The target is a TsaA-like domain-containing protein from Methanocorpusculum.

Target sequence: MAELCMNCVPIGFVSSPFKTREDAPKQGRHTDELSIITLEPAYQEAAEGLCIGDDLFVFCWFDRSDRTVLKSRRPGEEQKPPRGIFSNRSPNRPNPIALTLVKLVNIEGSILTVQGLEALDQTPVVDIKPYSEGIDTPRNG

Starting minibinder sequence: PTPQELIRKYLRQADGFSGGFLPYFPVGKVLVRKVAALGDPEATRRAARRMVERFRERHPDDPAAAEELRRRLEALAARLLQ

In silico complex, binder last:
């Protein structure tokens, strides 16, 4: 029986001042530091329609993560048992996809400048989606 | 924020990247747009000039890139100020 693998290719790469996790802000939404996403040429057309001021979800592959982790403690819960990793946002997880909400502050061709991304320099980007309040707002009640 | 505070902030951020002249282009454009939104034409032109001067200080071996940065930031400033 063949092992099932899903192919996921980088659509671009991050340039940022953050070289190690110690350099990165703890929560990207709370930083005004800029990062640059350079799209591969094959995907430049997919950026058509993005506008300065857009809120975007950026999906990064955190290639330096520990992929064996299935349970971890949430920050602030050091006195509790670890939880299943799907209830945490840690990048140490089976598929180390990091989801970050960012603000698009400049776009020129294949070069997107965003505010609020906490990815290290050279981190692969696997997808970008717009934030949509009608879709992404949690249900009431 | 004042124009000088914005200039200082974005010069620091551009310096923080490790890639040649690439960061100075988009970071410089963000700076020029933010200063232009304050409604100060001289400060807007100064923001463009200061980013180019910083690039020349940090990358003196690439005068062609510095001239290209100058052209693009001055063109943006001119467009925003018309």
């Amino acid at each position: 029986m063949a092992e099932l693998c899903m192919n996921c290719v980088p659509i671009g790469f991050v340039s940022s001042p953050f070289k190690t996790r110690e350099d990165a802000p703890k929560q990207g939404r709370h930083t005004d530091e800029l990062s640059i996403i350079t799209l591969e040429p094959a995907y430049q057309e997919a950026a058509e329609g993005l506008c300065i001021g857009d809120d975007l979800f950026v999906f990064c592959w955190f290639d330096r993560s520990d992929r064996t982790v299935l349970k971890s403690r949430r920050p602030g819960e050091e006195q509790k048992p670890p939880r299943g990793i799907f209830s945490n946002r840690s990048p140490n997880r089976p598929n180390p996809i990091a989801l970050t909400l960012v603000k698009l502050v400049n776009i020129e061709g294949s070069i997107l400048t965003v505010q609020g991304l906490e990815a290290l320099d050279q981190t692969p980007v696997v997808d970008i989606k717009p934030y949509s309040e009608g879709i992404d707002t949690p249900r009431n009640g | 924020p004042t124009p000088q505070e914005l200039i200082r902030k974005y010069l620091r951020q551009a310096d923080g990247f490790s890639g040649g002249f690439l960061p100075y282009f988009p970071v410089g454009k963000v700076l020029v747009r933010k200063v232009a939104a304050l409604g100060d034409p001289e400060a807007t032109r100064r923001a463009a000039r200061r980013m180019v001067e910083r690039f020349r200080e940090r990358h003196p071996d690439d005068p062609a890139a510095a001239e290209e940065l100058r052209r693009r930031l001055e063109a943006l400033a001119a467009r925003l100020l018309q």

All structures and changes in binding described here are computed predictions, not experimental observations.

## Candidate 1

With Arg33Ile/Arg72Lys, predicted binding is reduced relative to the starting binder, our first parent. Arg33, in helix 2, lies against the target's Ile52 and hydrogen-bonds to its Asn106. Isoleucine is shorter and has no polar tip, so it only brushes Asn106, which plausibly explains the loss. In helix 4, Lys72 gives up the arginine's faint contact with target Glu108, although binder Phe25 now rests against that glutamate.

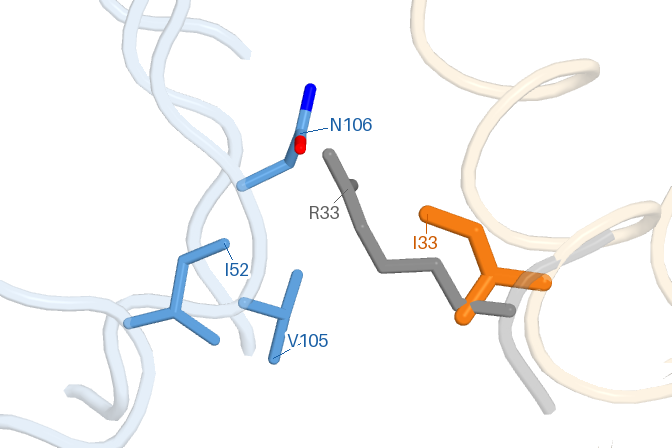
Arg33Ile near target Ile52, Val105 and Asn106, with the old side chain gray, the new one orange and target residues blue. These views use one predicted model apiece and draw its polar contacts as dashes; the discussion ignores those that don't recur across predictions.

## Candidate 2

Thr2Ser/Phe25Lys/Pro26Gln greatly improves predicted binding. Position 2, in the N-terminal loop, stays clear of the target, so the likelier causes are in helix 2. Phe25 has no lasting contact in the parent, whereas Lys25 forms a salt bridge with target Glu108. Gln26 keeps proline's contact with target Ile36, extends to Ile111 and hydrogen-bonds to Thr113. Glutamine suits this mixed strand surface because its stem can cover nonpolar groups while its amide finds a polar partner. All three mutations enter the new parent.

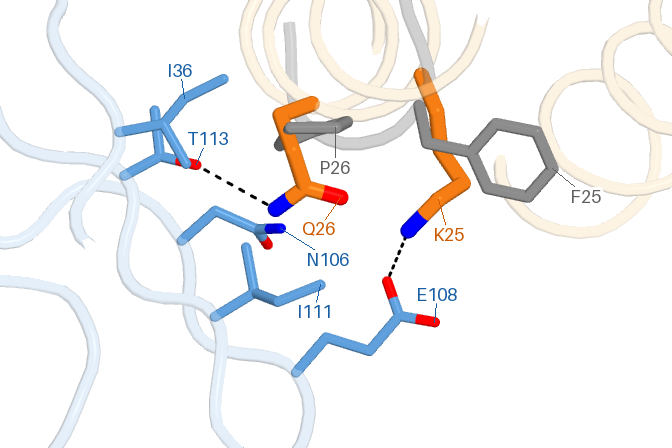
Pro26Gln and Phe25Lys with target Ile36, Asn106, Glu108, Ile111 and Thr113.

## Candidate 3

Tyr10Phe/Pro23Asp reduces predicted binding. In helix 1, Phe10 sits against target Leu34 just as tyrosine does. In helix 2, Asp23 grazes target Ser15 and Ile36, where proline grazes only Ile36. These small differences do not explain the result, though losing a hydroxyl or placing a charge near a nonpolar residue could each carry a cost.

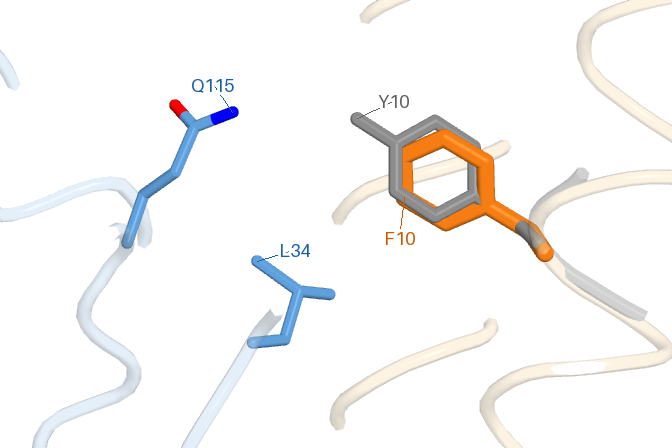
Tyr10Phe beside target Leu34 and Gln115.

## Candidate 4

Predicted binding is reduced by Tyr10Leu/Gln13Arg, both in helix 1. Leu10 hardly reaches target Leu34, which the aromatic ring covers. Arg13 gains a salt bridge to target Glu33 and contacts with Pro17 and Leu34, but drops glutamine's hydrogen bond to the Leu34 backbone. An exposed salt bridge competes with water and may be too little to offset the losses.

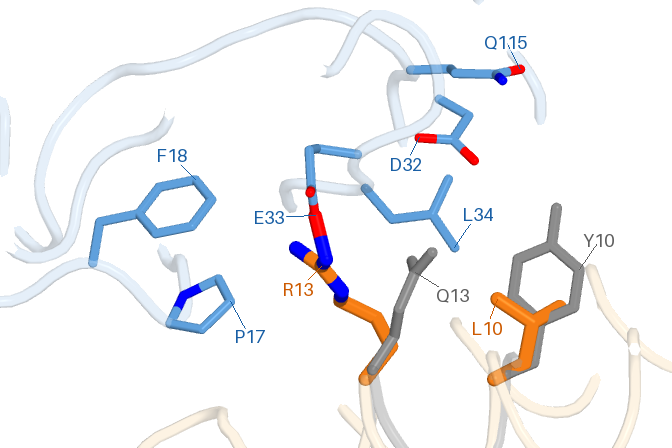
Gln13Arg and Tyr10Leu with target Pro17, Asp32, Glu33 and Leu34.

## Candidate 5

For Tyr10Ile/Ser18Asp/Arg33Glu, predicted binding is reduced. Ile10 loses hold of target Leu34. Ser18, in the loop after helix 1, hydrogen-bonds to target Lys19; aspartate still touches that lysine but brings a negative charge close to target Asp121. Glu33 gives up the hydrogen bond to target Asn106 and only skims Val105, which binder Val30 also stops covering. Any of these could contribute.

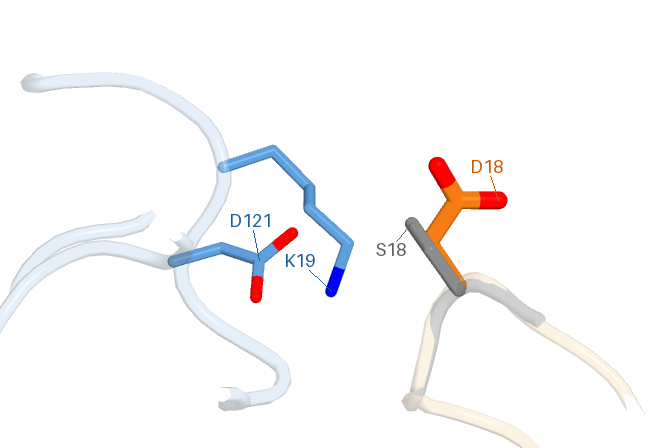
Ser18Asp near target Lys19 and Asp121.

## Candidate 6

The Phe17Leu/Arg33Val candidate has reduced predicted binding. From the binder's loop, the Phe17 ring spans target Ser15, Ser16, Pro17, Ser35 and Ile36. Leucine keeps only Ser16 and Pro17, suggesting that being hydrophobic is not enough to fill this broad site. Val33 also loses the link to target Asn106. Binder Ser18 picks up a hydrogen bond to target Asp121, apparently without making up the difference.

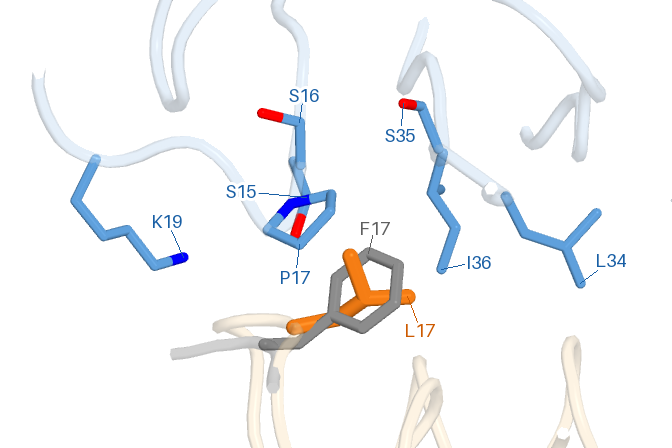
Phe17Leu with target Ser15, Ser16, Pro17, Ser35 and Ile36.

## Candidate 7

Gln13Trp/Gly16Leu/Lys29Glu leaves predicted binding essentially unchanged. Trp13 preserves the hydrogen bond to the target's Leu34 backbone and spreads over its Pro17, Phe18, Glu33 and Leu34. At the end of helix 1, Leu16 leans on target Pro17, which glycine scarcely meets. In helix 2, however, Glu29 trades a salt bridge with target Glu108 for a like-charge approach and a hydrogen bond to Asn106, and binder Phe17 slips off target Ser35. Gains and losses may cancel, and the parent is kept.

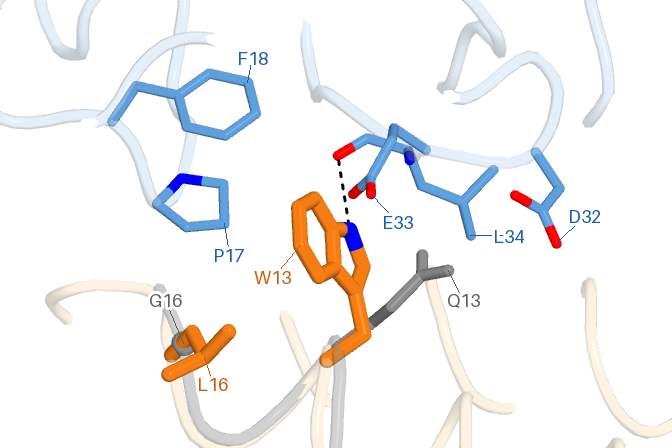
Gln13Trp and Gly16Leu with target Pro17, Phe18, Glu33 and Leu34.

## Candidate 8

With Ser18Gln/Lys25Leu/Gln26Ile, predicted binding is greatly reduced. The binder cannot be placed reliably, so its new contacts are unknown. In the parent, these positions bond to target Lys19, Glu108 and Thr113, respectively. Leucine cannot form a salt bridge and isoleucine's side chain cannot hydrogen-bond, so helix 2 probably loses its polar anchors.

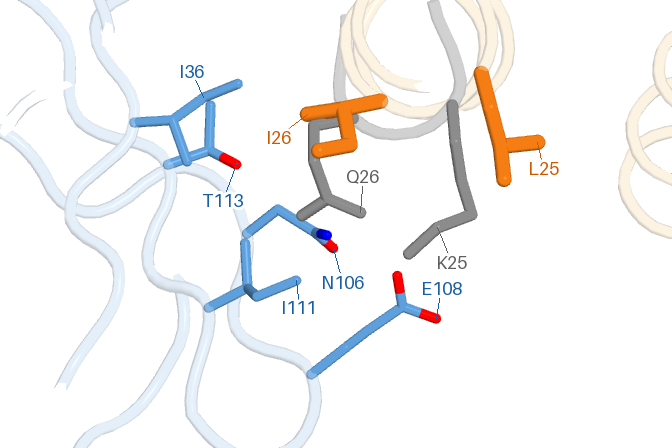
Gln26Ile and Lys25Leu with target Ile36, Glu108, Ile111 and Thr113.

## Candidate 9

Phe17Tyr/Lys25Ala greatly reduces predicted binding. Tyr17 keeps most of the ring's contacts, losing target Ser35 but hydrogen-bonding to the Leu34 backbone. Ala25 is too short and uncharged to pair with target Glu108, and the parent's salt bridge from Arg72 to that residue disappears too. Binder Gln26 gains hydrogen bonds to target Asn106 and Glu108. The lost charge pairing is a reasonable suspect, though the added hydroxyl may also fit poorly.

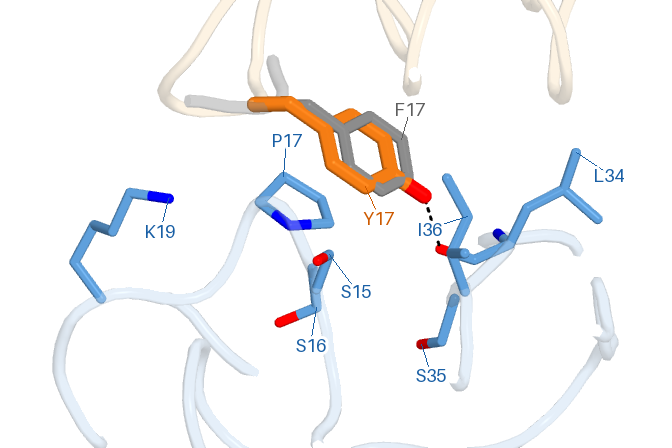
Phe17Tyr with target Ser15, Pro17, Leu34, Ser35 and Ile36.

## Candidate 10

Predicted binding is greatly reduced for Gln13Trp/Phe17Thr/Val30Met, and no dependable arrangement of the complex emerges. Trp13 is tolerated in candidate 7, which points toward the other mutations. Threonine is much too small to replace the Phe17 ring, while methionine may crowd the spot where Val30, in helix 2, meets target Leu34 and Val105.

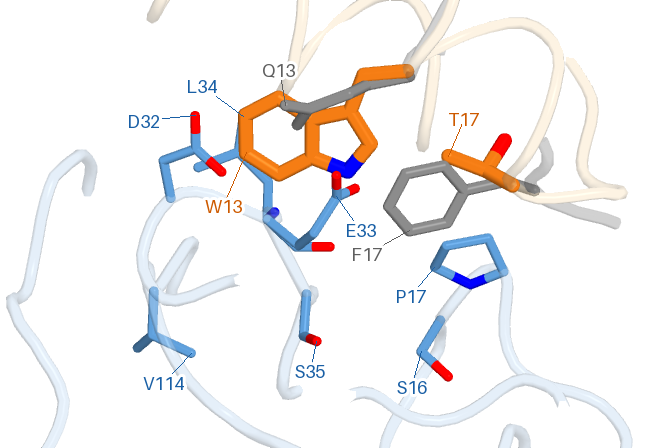
Gln13Trp and Phe17Thr laid onto the parent's pose, near target Ser16, Pro17, Glu33, Leu34 and Ser35.

## Candidate 11

Gln26Thr/Arg33Ser gives reduced predicted binding. Thr26 still touches target Ile36 but loses Ile111 and the hydrogen bond to Thr113. Ser33 no longer reaches target Asn106. Both replacements can hydrogen-bond in principle, so the likely problem is length: a polar group must span the gap from helix 2 to be useful.

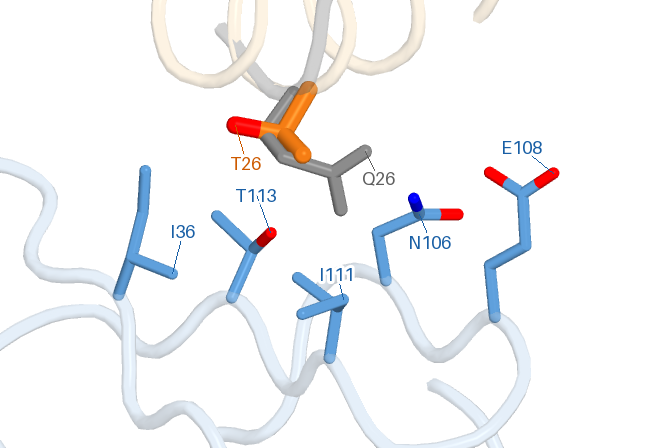
Gln26Thr with target Ile36, Ile111 and Thr113.

## Candidate 12

With Tyr10Asp/Gln13Val/Ser18Met, predicted binding is sharply reduced. Asp10, small and charged, abandons target Leu34. Val13 touches that leucine but loses its backbone hydrogen bond and the contact with target Glu33. Met18 lies along target Lys19 without serine's hydrogen bond. Helix 1 seems to be left with too little grip, and valine's low helix propensity may add to the trouble.

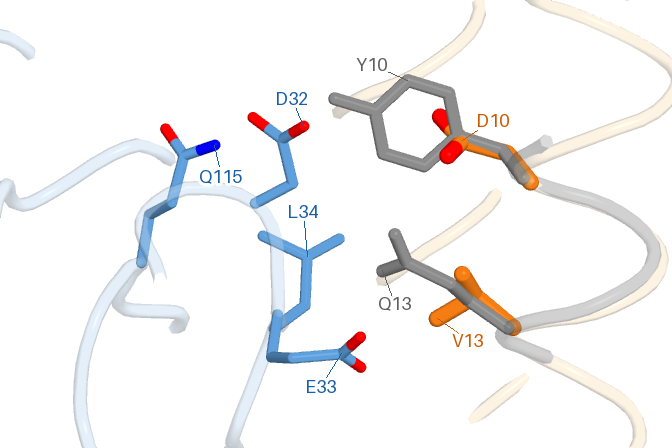
Gln13Val and Tyr10Asp with target Asp32, Glu33 and Leu34.

## Candidate 13

Gly16Phe/Leu22Tyr leads to greatly reduced predicted binding, with the binder's placement too uncertain to read contacts from. In the parent, Gly16 passes lightly by target Pro17 and Lys19, and Leu22, in helix 2, nestles against target Ile36 and Ile111. Either new ring could be too bulky, although position 16 accepts leucine in candidate 7.

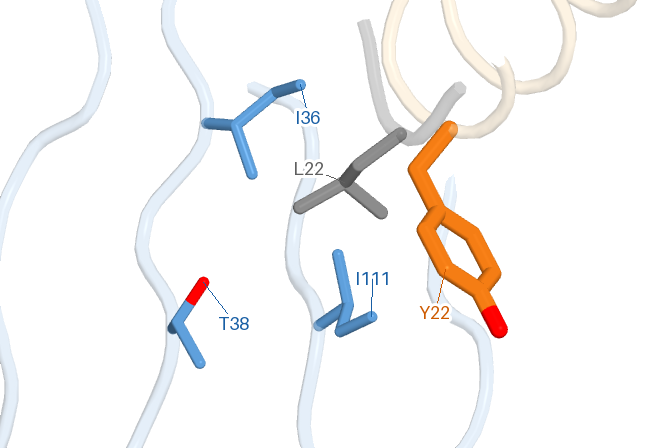
Leu22Tyr beside target Ile36, Thr38 and Ile111.

## Candidate 14

Predicted binding is greatly reduced with Ser18Thr/Leu22Tyr. Thr18 retains the hydrogen bond to target Lys19, and Tyr22 still meets Ile36 and Ile111. Elsewhere, binder Lys29 settles against target Glu108 while Arg72 loses its bridge to it. The contacts hardly account for so large a drop, but Tyr22 is shared with candidate 13, hinting that its ring fits this patch less well than leucine.

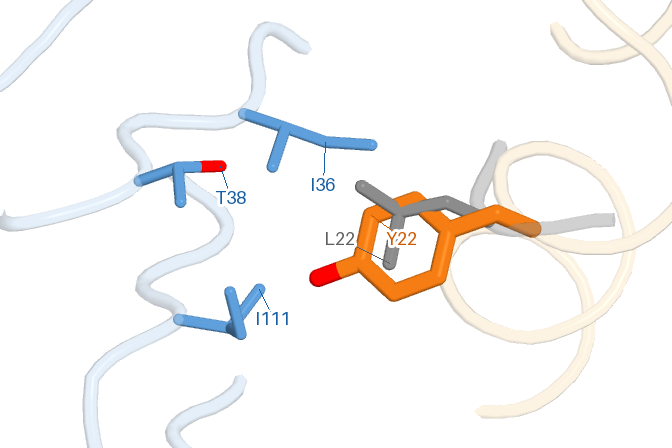
Leu22Tyr with target Ile36, Thr38 and Ile111.

## Candidate 15

Ser18Phe/Gln26Leu results in reduced predicted binding. The binder's Phe18 covers target Pro17, Lys19 and Asp121 but cannot replace serine's hydrogen bond. Leu26 keeps target Ile36 while losing Ile111 and Thr113. Both mutations put nonpolar groups beside polar partners, and the extra surface covered by the ring does not appear to repay that.

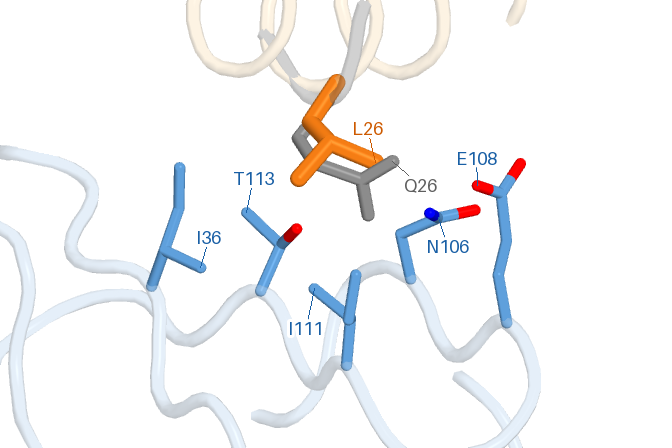
Gln26Leu with target Ile36, Ile111 and Thr113.

## Candidate 16

For Gln13Glu/Lys25Ile/Val27Pro, predicted binding is greatly reduced. The modelled complex is unreliable, so we can reason only from the parent. Glu13 would bring a negative charge toward target Asp32 and Glu33, and Ile25 cannot pair with Glu108. Proline, lacking a backbone NH, may distort helix 2 just where Val27 contacts target Leu34.

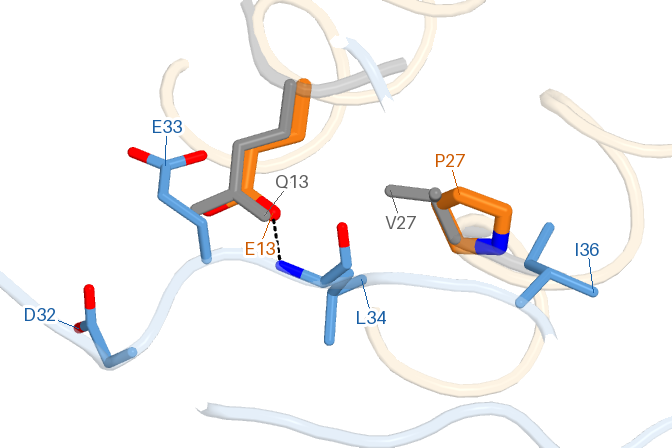
Gln13Glu and Val27Pro with target Asp32, Glu33, Leu34 and Ile36.

## Candidate 17

Lys9Gly/Leu22Phe/Arg33Ile reduces predicted binding by a wide margin. Gly9 removes a salt bridge to target Asp32 and may loosen helix 1, while Ile33 forfeits the bond to target Asn106. Phe22 still meets target Ile36 and Ile111, yet the binder's loop loses its Phe17 contact with target Ser35 and its Ser18 bond to Lys19. A ring at position 22 may disturb how the binder sits, though its effect is not isolated.

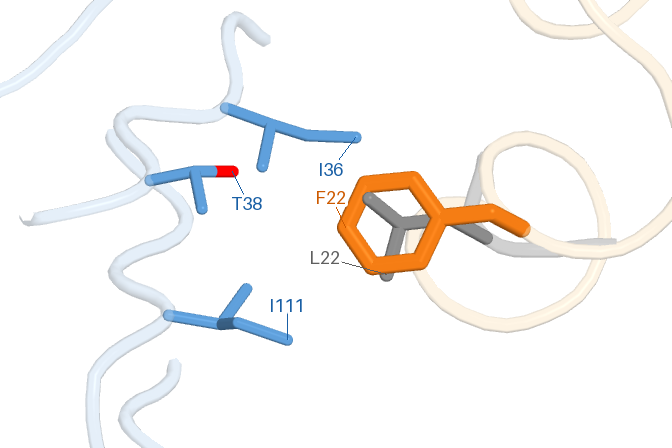
Leu22Phe beside target Ile36, Thr38 and Ile111.

## Candidate 18

With Gln13Met/Arg72Glu, predicted binding is improved. Met13 gives up the hydrogen bond to the target's Leu34 backbone but lays its flexible, nonpolar chain against both Glu33 and Leu34. Glu72 replaces a salt bridge to target Glu108 with a like charge, which looks unfavorable. However, binder Gln26 now hydrogen-bonds to target Asn106 and Glu108, and Lys29 sits more closely against Glu108. Better packing or this rearrangement could explain the gain. Both mutations pass into the new parent.

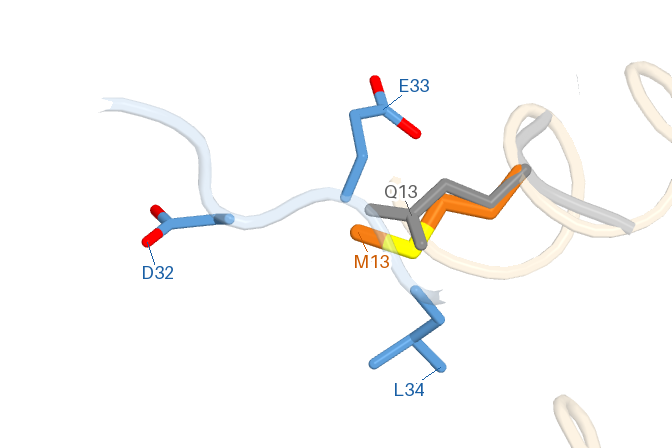
Gln13Met with target Asp32, Glu33 and Leu34.

## Candidate 19

Lys9Gln/Lys29Ile improves predicted binding. Gln9 lets go of target Asp32, and Ile29 loses the salt bridge to Glu108, only grazing it and Asn106. Binder Arg33 gains a hydrogen bond to the target's Val105 backbone, while Val27 loses contact with Leu34. The contacts do not clearly explain the improvement; these salt bridges may be worth little, with Lys25 and Gln26 already engaging Glu108. Both mutations are kept.

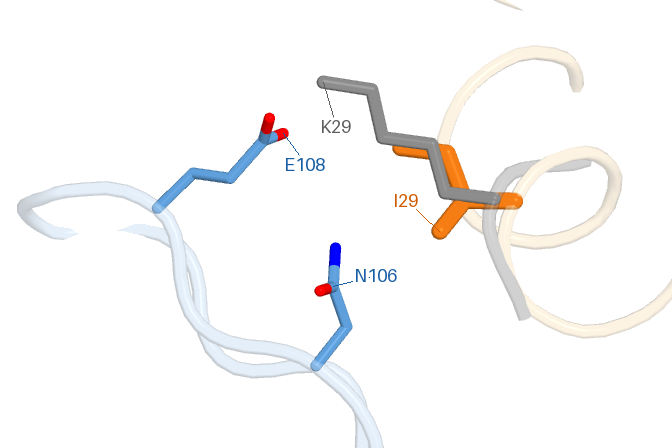
Lys29Ile near target Asn106 and Glu108.

## What the predictions favor

The best design overall is candidate 19, which carries Thr2Ser/Lys9Gln/Gln13Met/Phe25Lys/Pro26Gln/Lys29Ile/Arg72Glu. Its predicted binding is greatly improved over the start, and its interface is modelled with confidence.

Final sequence: PSPQELIRQYLRMADGFSGGFLPYKQVGIVLVRKVAALGDPEATRRAARRMVERFRERHPDDPAAAEELRRELEALAARLLQ

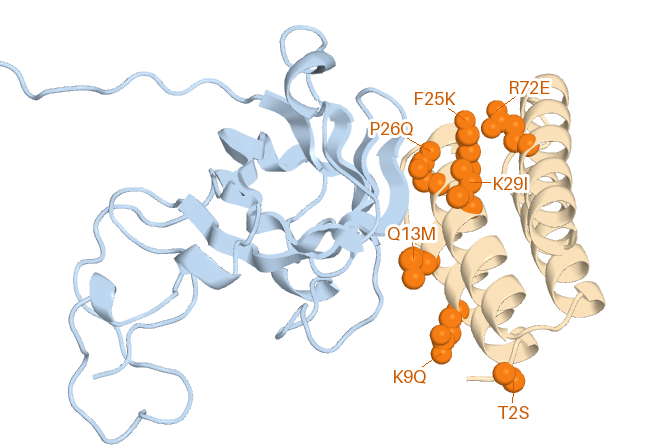
The whole final complex, with the target pale blue, the binder pale orange and the side chains that differ from the start as orange spheres.

Because mutations come in groups, preferences at individual positions remain inferences. The predictions favor well-fitted nonpolar cover over the target's Leu34, Ile36 and their neighbors. Binder Tyr10, Met13 and Val30 surround target Leu34, Phe17 spans target Ser15 to Pro17 and Ile36, and Leu22 fits against target Ile36 and Ile111.

Around this patch, they favor polar side chains of the right length. Binder Lys25 pairs with target Glu108, and Gln26 hydrogen-bonds to target Asn106, Glu108 and Thr113. Arg33 reaches the target's Asn106 and Val105 backbone, while the small Ser18 sits by target Lys19 and Asp121.

The predictions disfavor replacing Tyr10 or Phe17, even with similar residues, as well as rings at position 22, nonpolar residues at 25 and shorter side chains at 26 or 33. Not every salt bridge needs preserving: those from binder positions 9, 29 and 72 are all lost as predicted binding improves.